# Exploring a nanobody interface with a DUF1048 protein

The target is a DUF1048 domain-containing protein from an unclassified Amycolatopsis.

Target sequence: MGIQEAIEGKKQWRAQMARVKALPPDYRIVYKEIQKYVFKVGVLESLGEPPLSGIVDFFEEGAAAGKGALELIGADVAAFCDDLLEESRT

Starting nanobody, numbered sequentially along its chain: QVQLQESGGGLVQAGGSLRLSCAASGYEFGIIPIGWYRQAPGKEREFVAAILKSGNAYYADSVKGRFTISRDNAKNTVYLQMNSLKPEDTAVYYCAARDLFLSGYAYWGQGTQVTVSS

The predicted pose of the binder on its target:
Amino acid sequence: MGIQEAIEGKKQWRAQMARVKALPPDYRIVYKEIQKYVFKVGVLESLGEPPLSGIVDFFEEGAAAGKGALELIGADVAAFCDDLLEESRT
Amino acid sequence: QVQLQESGGGLVQAGGSLRLSCAASGYEFGIIPIGWYRQAPGKEREFVAAILKSGNAYYADSVKGRFTISRDNAKNTVYLQMNSLKPEDTAVYYCAARDLFLSGYAYWGQGTQVTVSS
């Protein structure tokens, strides 16, 4: 990883973390659980994107629609993660 | 290649109903949210409704209680039942499948016009 790429990656990571921090508290908790689960079963290294950036978009949309995080994805976060990882492989 | 095809748009009187369909080819609906978005002339595209494989659905405040999204996995099709239509609902309606891994990426249909006359 070159110096310019490292700077850009750090900048993208900070921007994503700022978006996560701006989510309602229940969404922040669920995001952290998803992140923890994905790292536990395997690390998916992104080529030029922070991992789970599409989840942040999805959560922002659901929150704006007045849904709680578990109302959106279901109460079983691990089951949601399993489905997500299964679709990522196909 | 993924293609989404909207149908069911048209002209309807205020208070009337329409049912939009979004049929997919080259892609089976999975956990990825499938949703409806709309764009009125001179306005930005806005979220209307979305549904997950589980059947969990969510709606913009402006359509809650009037619109119902549903899916038929056997037909690989998502529906938007629009009741109690208002002139403010006039827009081009787009079906989209959101990517949960890449920010900002989605597959879009060509759009179907809905016009609600007062």

All structures and binding effects described here are computed rather than measured.

## The binding loops and their edges

Up, down or flat: where does predicted binding go after I31W+Y58L+F101Q in the binder?

Result: Sharply down, with no reliable binding pose. In the starting design, our first template, I31 and F101 both rest against target L84, while Y58 lies across target F58 and L72 and hydrogen-bonds to E61. Any of the replacements could spoil this largely hydrophobic fit.

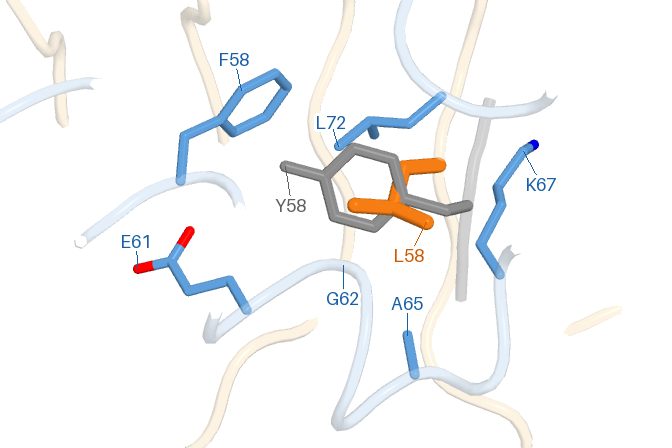
Binder Y58L near target F58, E61 and L72, with the old side chain gray, the new one orange and target residues blue. Only one of the repeated predictions is pictured each time, with dashes for its possible hydrogen bonds; the text counts only contacts that most of the models share.

With L52F+Y59T+F101D, is modelled binding tightened or loosened?

Result: Greatly loosened, by the look of it, and no clear pose emerges. Binder L52 originally meets target F58, and Y59 only grazes target A65. Aspartate at 101 would put a charge beside target L84, a plausible cost that cannot be separated from the other replacements.

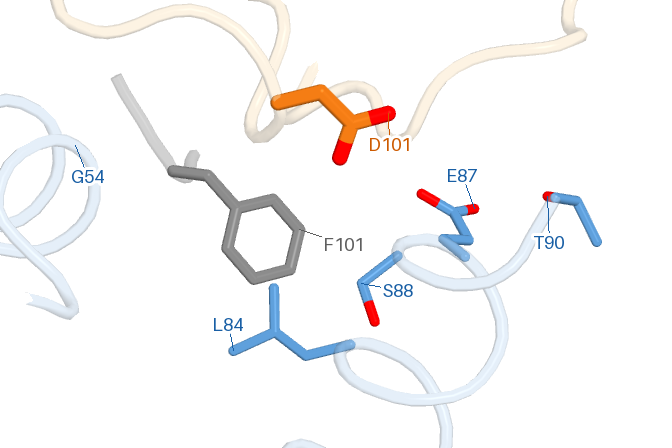
Binder F101D, laid onto the template's pose, near target L84, E87 and S88.

In which direction does G30Q shift predicted affinity?

Result: Steeply downward. Binder G30 makes only glancing contact with target E87, yet with glutamine there the complex has no dependable arrangement. So slight a contact does not explain the loss.

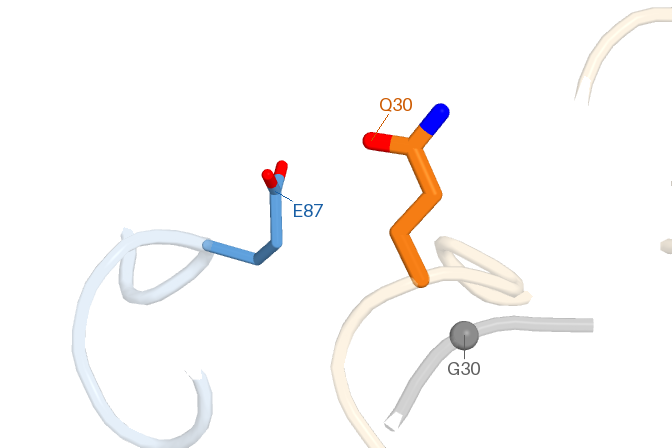
Binder G30Q beside target E87.

Suppose G30Q+Y59S+L102E were introduced. What would happen to binding?

Result: It is predicted to improve, and this variant becomes the template. Binder Q30 now lies against target E87 and hydrogen-bonds to it through the backbone. Binder F101 also gains contact with E87, while I31 and I32 give some up, and binder Y27 gains a hydrogen bond to target T90.

Positions 59 and 102 remain at the fringe of the interface. Since G30Q alone does badly, its effect appears to depend on one or both companions.

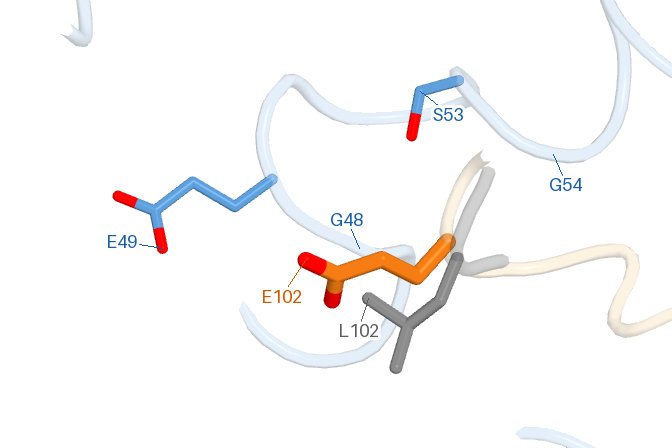
Binder L102E near target G48, E49, S53 and G54.

## Around target F58 and E87

How does I32Y+L100S+G104N alter recognition of the target?

Result: Predicted recognition worsens greatly. Binder L100 normally nestles among target I55, F58 and L84, and the G104 backbone bonds to target D57. None of the new residues keeps a steady contact, and the pose shifts, bringing binder F101 onto target I55 and F58. The ring may be covering a hydrophobic surface that serine leaves bare.

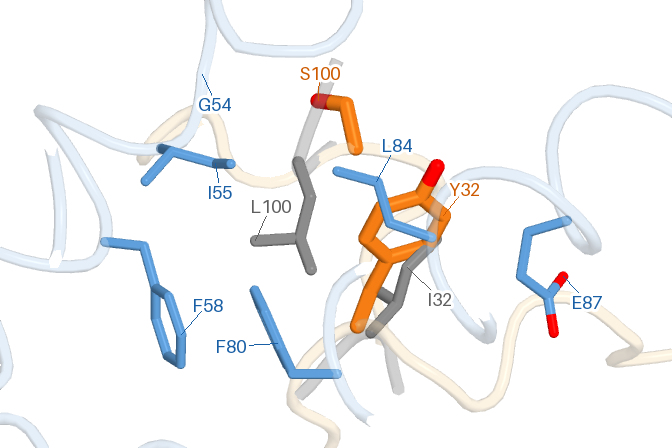
Binder L100S and I32Y, with target I55, F58, L84 and E87.

Is computed binding up, down or flat after F29V+N56L+Y58F?

Result: Far down, with no settled pose. In the template, N56 hydrogen-bonds to the backbone of target E71 and L72, and Y58 to target E61. Leucine lacks the amide and phenylalanine the hydroxyl, so lost polar contacts are a reasonable suspect, though F29V may contribute.

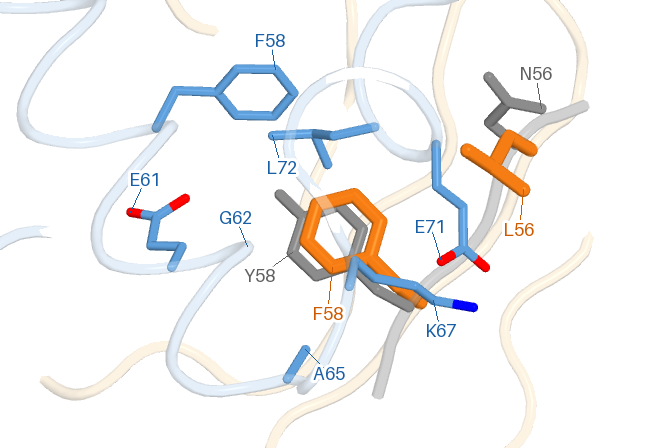
Binder Y58F and N56L, with target F58, E61, E71 and L72.

Does F29Y+I32P+A57L tighten or loosen the expected binding?

Result: It seems to loosen it severely, leaving the binder's placement uncertain. Binder F29 and I32 only skim target E87, while A57 bonds through its backbone to target K67. Proline might distort CDR1, or leucine might crowd CDR2, but this variant cannot tell us which replacement matters.

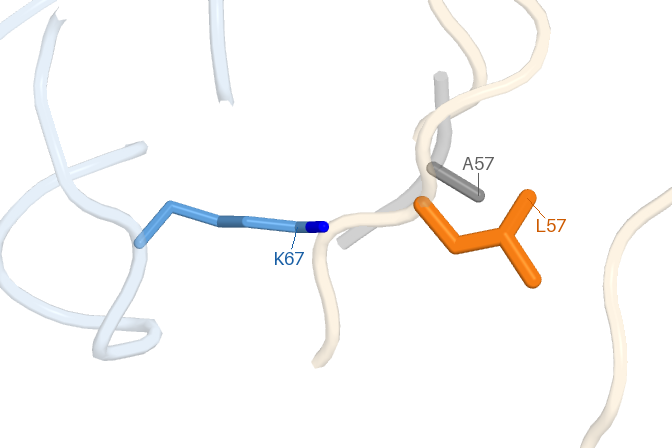
Binder A57L, laid onto the template's pose, beside target K67.

Which way does I31R+S59F+L100S move affinity?

Result: Predicted affinity drops a long way, and no convincing pose remains. Binder I31 and L100 together cover target I55, F58, F80 and L84. Charged arginine and small, polar serine are probably poor partners for that oily surface, and S59F may add its own cost.

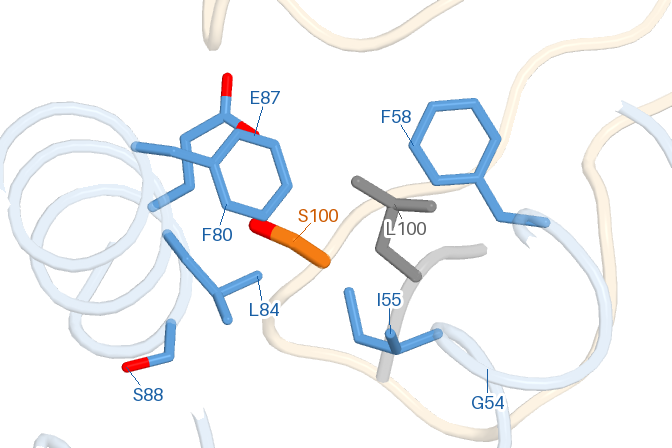
Binder L100S, laid onto the template's pose, near target I55, F58, F80 and L84.

What would happen to binding if F29G were introduced?

Result: Little change is predicted, so the template keeps F29. Either residue merely brushes target E87, suggesting that the ring contributes little. Nearby, binder I31 takes over from Q30 in resting against E87, and Y27 loses its bond to target T90.

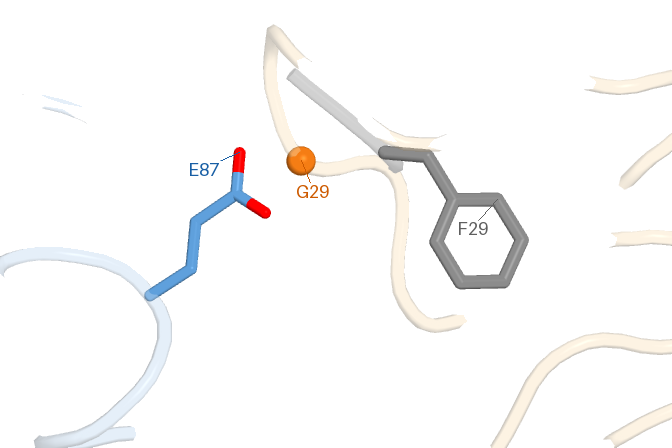
Binder F29G beside target E87.

What does F29W+L52G+L100I do to recognition?

Result: Modelled recognition becomes much worse, without a well-defined pose. Binder L52 and L100 both press against target F58. Glycine removes one side chain and isoleucine branches the other closer to the backbone, which could undo that packing. The bulky W29 is another possible cause.

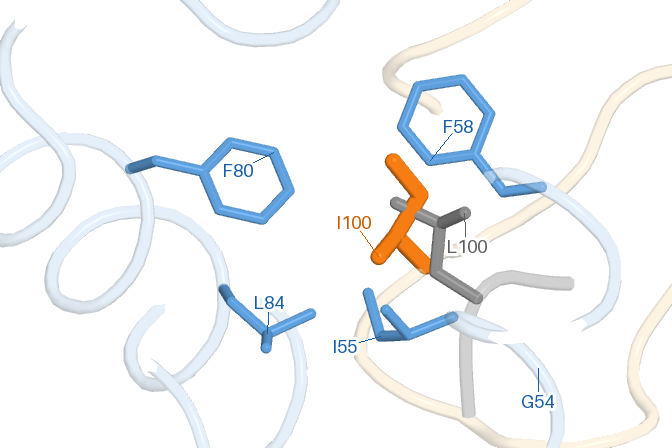
Binder L100I, laid onto the template's pose, near target I55, F58 and L84.

## CDR3 and its neighbouring loops

Up, down or flat: what is the prediction for D99N?

Result: Flat, and the template is unchanged. Aspartate and asparagine alike scarcely reach target G54, so the charge seems dispensable. Binder R98 gains contact with target D57, while Y27 lets go of target T90.

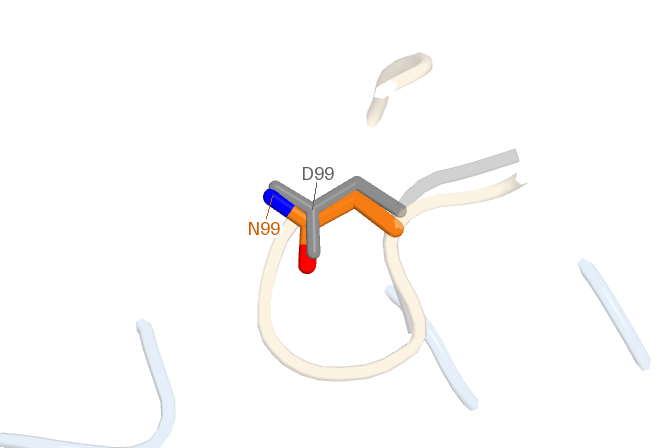
Binder D99N, with no target residue close enough to draw.

With E28L+L52Q+L100Y, is binding tighter or looser?

Result: Much looser in the prediction, which finds no trustworthy pose. Binder E28 has no lasting target contact, whereas L52 and L100 share target F58. A polar glutamine and a larger tyrosine may fit that patch badly, though neither is tested alone.

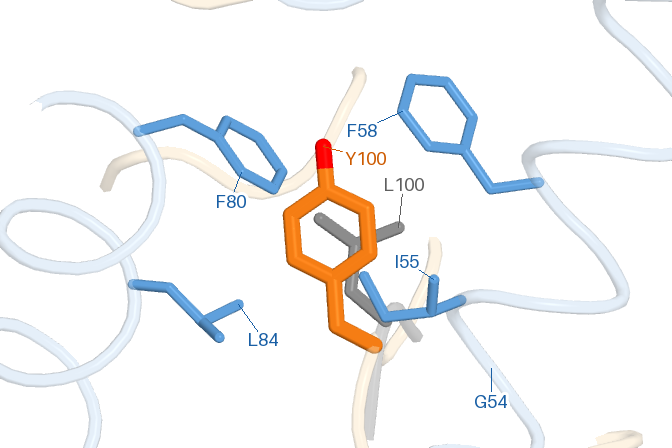
Binder L100Y near target I55, F58, F80 and L84.

In which direction does Y27F+Q30V+F101E shift affinity?

Result: Downward; predicted affinity drops, though a pose survives. Without its hydroxyl, binder residue 27 loses the bond to target T90, while V30 keeps the backbone bond to target E87. Binder E101 makes a backbone bond to target S53 but gives up the ring's contacts with target L47, L84, E87 and S88. That lost packing probably accounts for some of the decline.

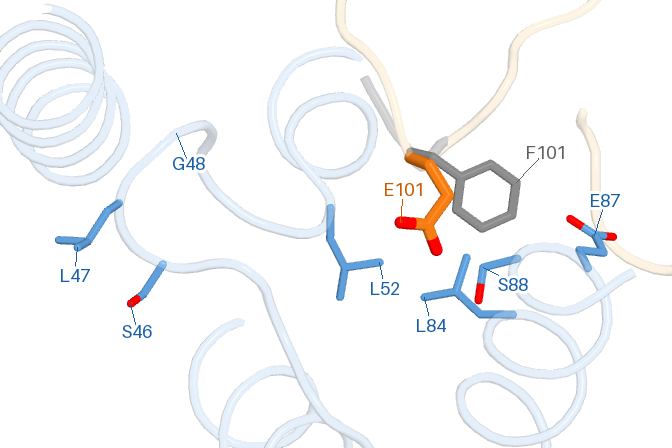
Binder F101E near target L47, L84, E87 and S88.

Suppose the binder carried S59I. How would its binding change?

Result: It is expected to weaken greatly, and the pose becomes unreliable. Binder S59 hardly meets target A65, so direct contacts offer no explanation. A branched side chain here might disturb CDR2 and the placement of neighbouring Y58.

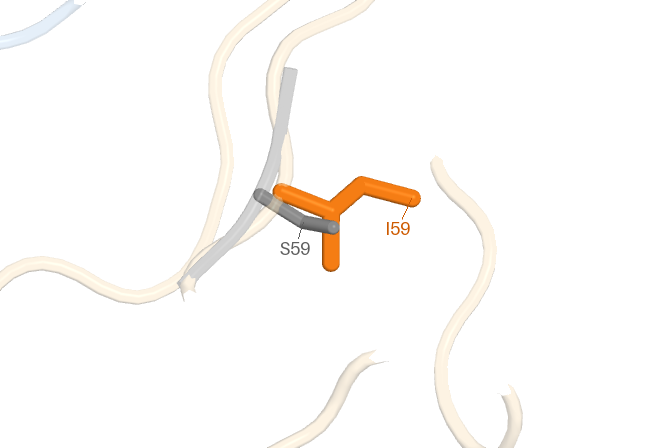
Binder S59I, laid onto the template's pose, with no target residue close enough to draw.

How does E102N affect recognition?

Result: Predicted recognition is about the same, so E102 stays. Where glutamate only grazes the target, asparagine rests against target G48 and bonds to the E49 backbone. Losses elsewhere, between binder S103 and target S53 and between binder Y27 and target T90, may offset the gain.

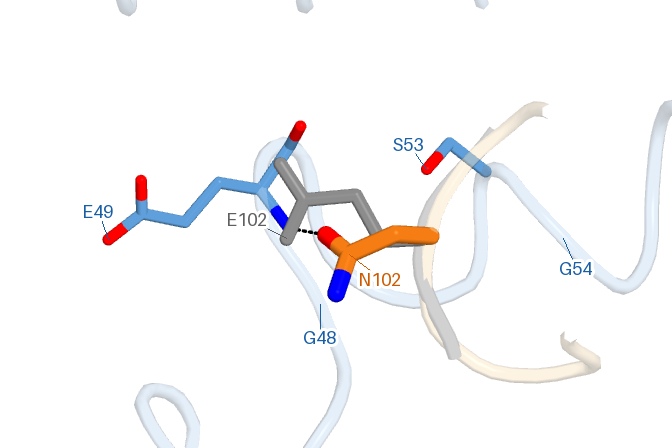
Binder E102N near target G48, E49, S53 and G54.

Does Y58R send computed binding up, down or nowhere?

Result: Far down, with no secure pose. The binder's tyrosine spreads over target F58, E61, G62, A65, K67 and L72 and hydrogen-bonds to E61. Arginine could in principle pair with that glutamate, but apparently cannot stand in for the broad ring. Its charge may also sit poorly beside target K67.

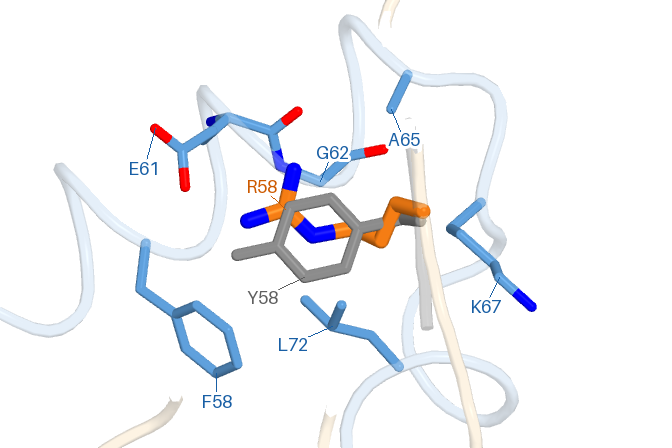
Binder Y58R, laid onto the template's pose, near target F58, E61, K67 and L72.

Is binding tightened or loosened by S59Y+L100F+S103T?

Result: Markedly loosened, going by the prediction, and the pose is unresolved. In the template, L100 sits against target I55 and shares a backbone bond with it, while S103 bonds to target S53 and D57. Extra bulk could disrupt this close approach, although restoring Y59 may also hurt.

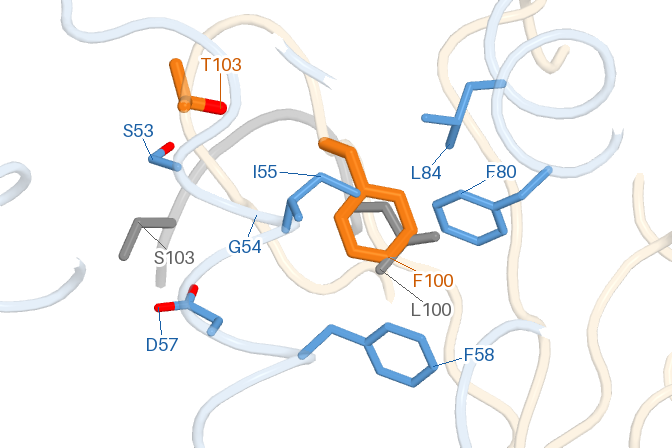
Binder L100F and S103T, with target S53, I55, D57, F58 and L84.

## The flanks of CDR1 and CDR3

Which way does F29G+D99N+S103G shift affinity?

Result: Upward; predicted affinity rises, and this variant becomes the template. Binder G103 gives up serine's bonds to target S53 and D57, while G29 and N99 remain peripheral. Binder Q30 shifts its packing from target E87 to D83, I31 gains target E87, and R98 gains target D57.

Because F29G and D99N are each neutral alone, the benefit probably involves S103G or the combination. Glycine may let CDR3 settle more comfortably.

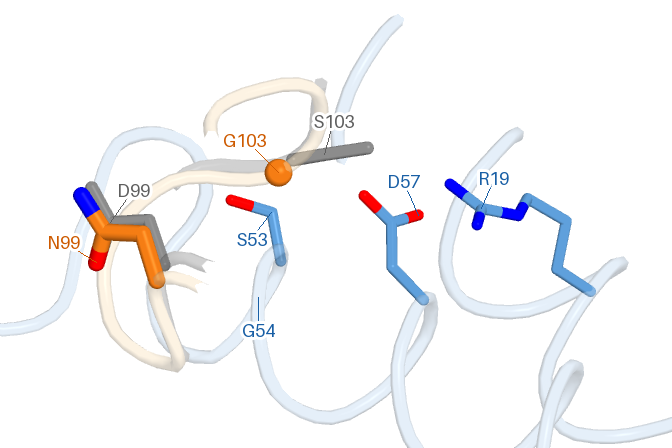
Binder S103G and D99N, with target R19, S53, G54 and D57.

Suppose E28L were introduced on its own. What would happen to binding?

Result: It is predicted to improve, and the replacement is kept. Neither glutamate nor leucine holds a steady target contact, so the effect looks indirect. Binder L100 gains contact with target L84 and F101 a backbone bond to target G54, while L100 loses its backbone bond to target I55 and CDR1 sheds some packing. Removing a negative charge from a loop facing acidic target D83 and E87 might help, but the contacts do not establish this.

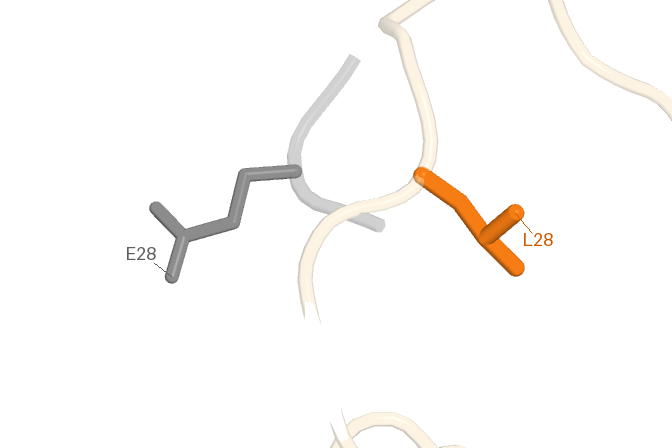
Binder E28L, with the old binder laid onto the new pose and no target residue close enough to draw.

## The interface as a whole

The best design carries E28L+F29G+G30Q+Y59S+D99N+L102E+S103G. Its predicted binding is far better than that of the starting nanobody, and its interface is modelled with confidence.

Final sequence: QVQLQESGGGLVQAGGSLRLSCAASGYLGQIIPIGWYRQAPGKEREFVAAILKSGNAYSADSVKGRFTISRDNAKNTVYLQMNSLKPEDTAVYYCAARNLFEGGYAYWGQGTQVTVSS

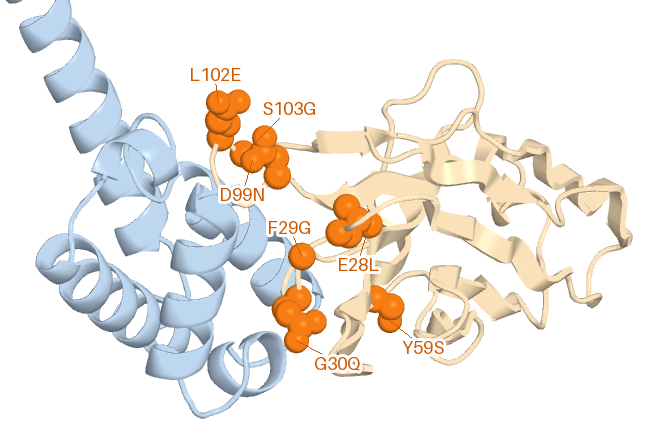
The final complex, with the target pale blue, the binder pale orange and side chains that differ from the start as orange spheres.

The predictions favor a binder that covers the target's hydrophobic helical surface with nonpolar side chains. Binder I31 meets target F80 and L84, P33 and L52 meet target F58, L100 spans target I55, F58 and L84, and F101 reaches target L47 and L84. Every variant replacing I31, L52, L100 or F101 fares worse, although each also carries other replacements.

They also favor tyrosine at binder 58, which supplies both a ring and a hydrogen bond. It joins binder Y37, Y105 and the positively charged R98 around target E61, while the amide of binder N56 holds the target backbone at E71 and L72.

The predicted gains come from the margins, with binder L28, G29, Q30, S59, N99, E102 and G103, mostly introduced in combination. The choices to avoid are arginine at 58, isoleucine at 59, G30Q without its companions, and sets of replacements that make the hydrophobic core more polar or change its shape.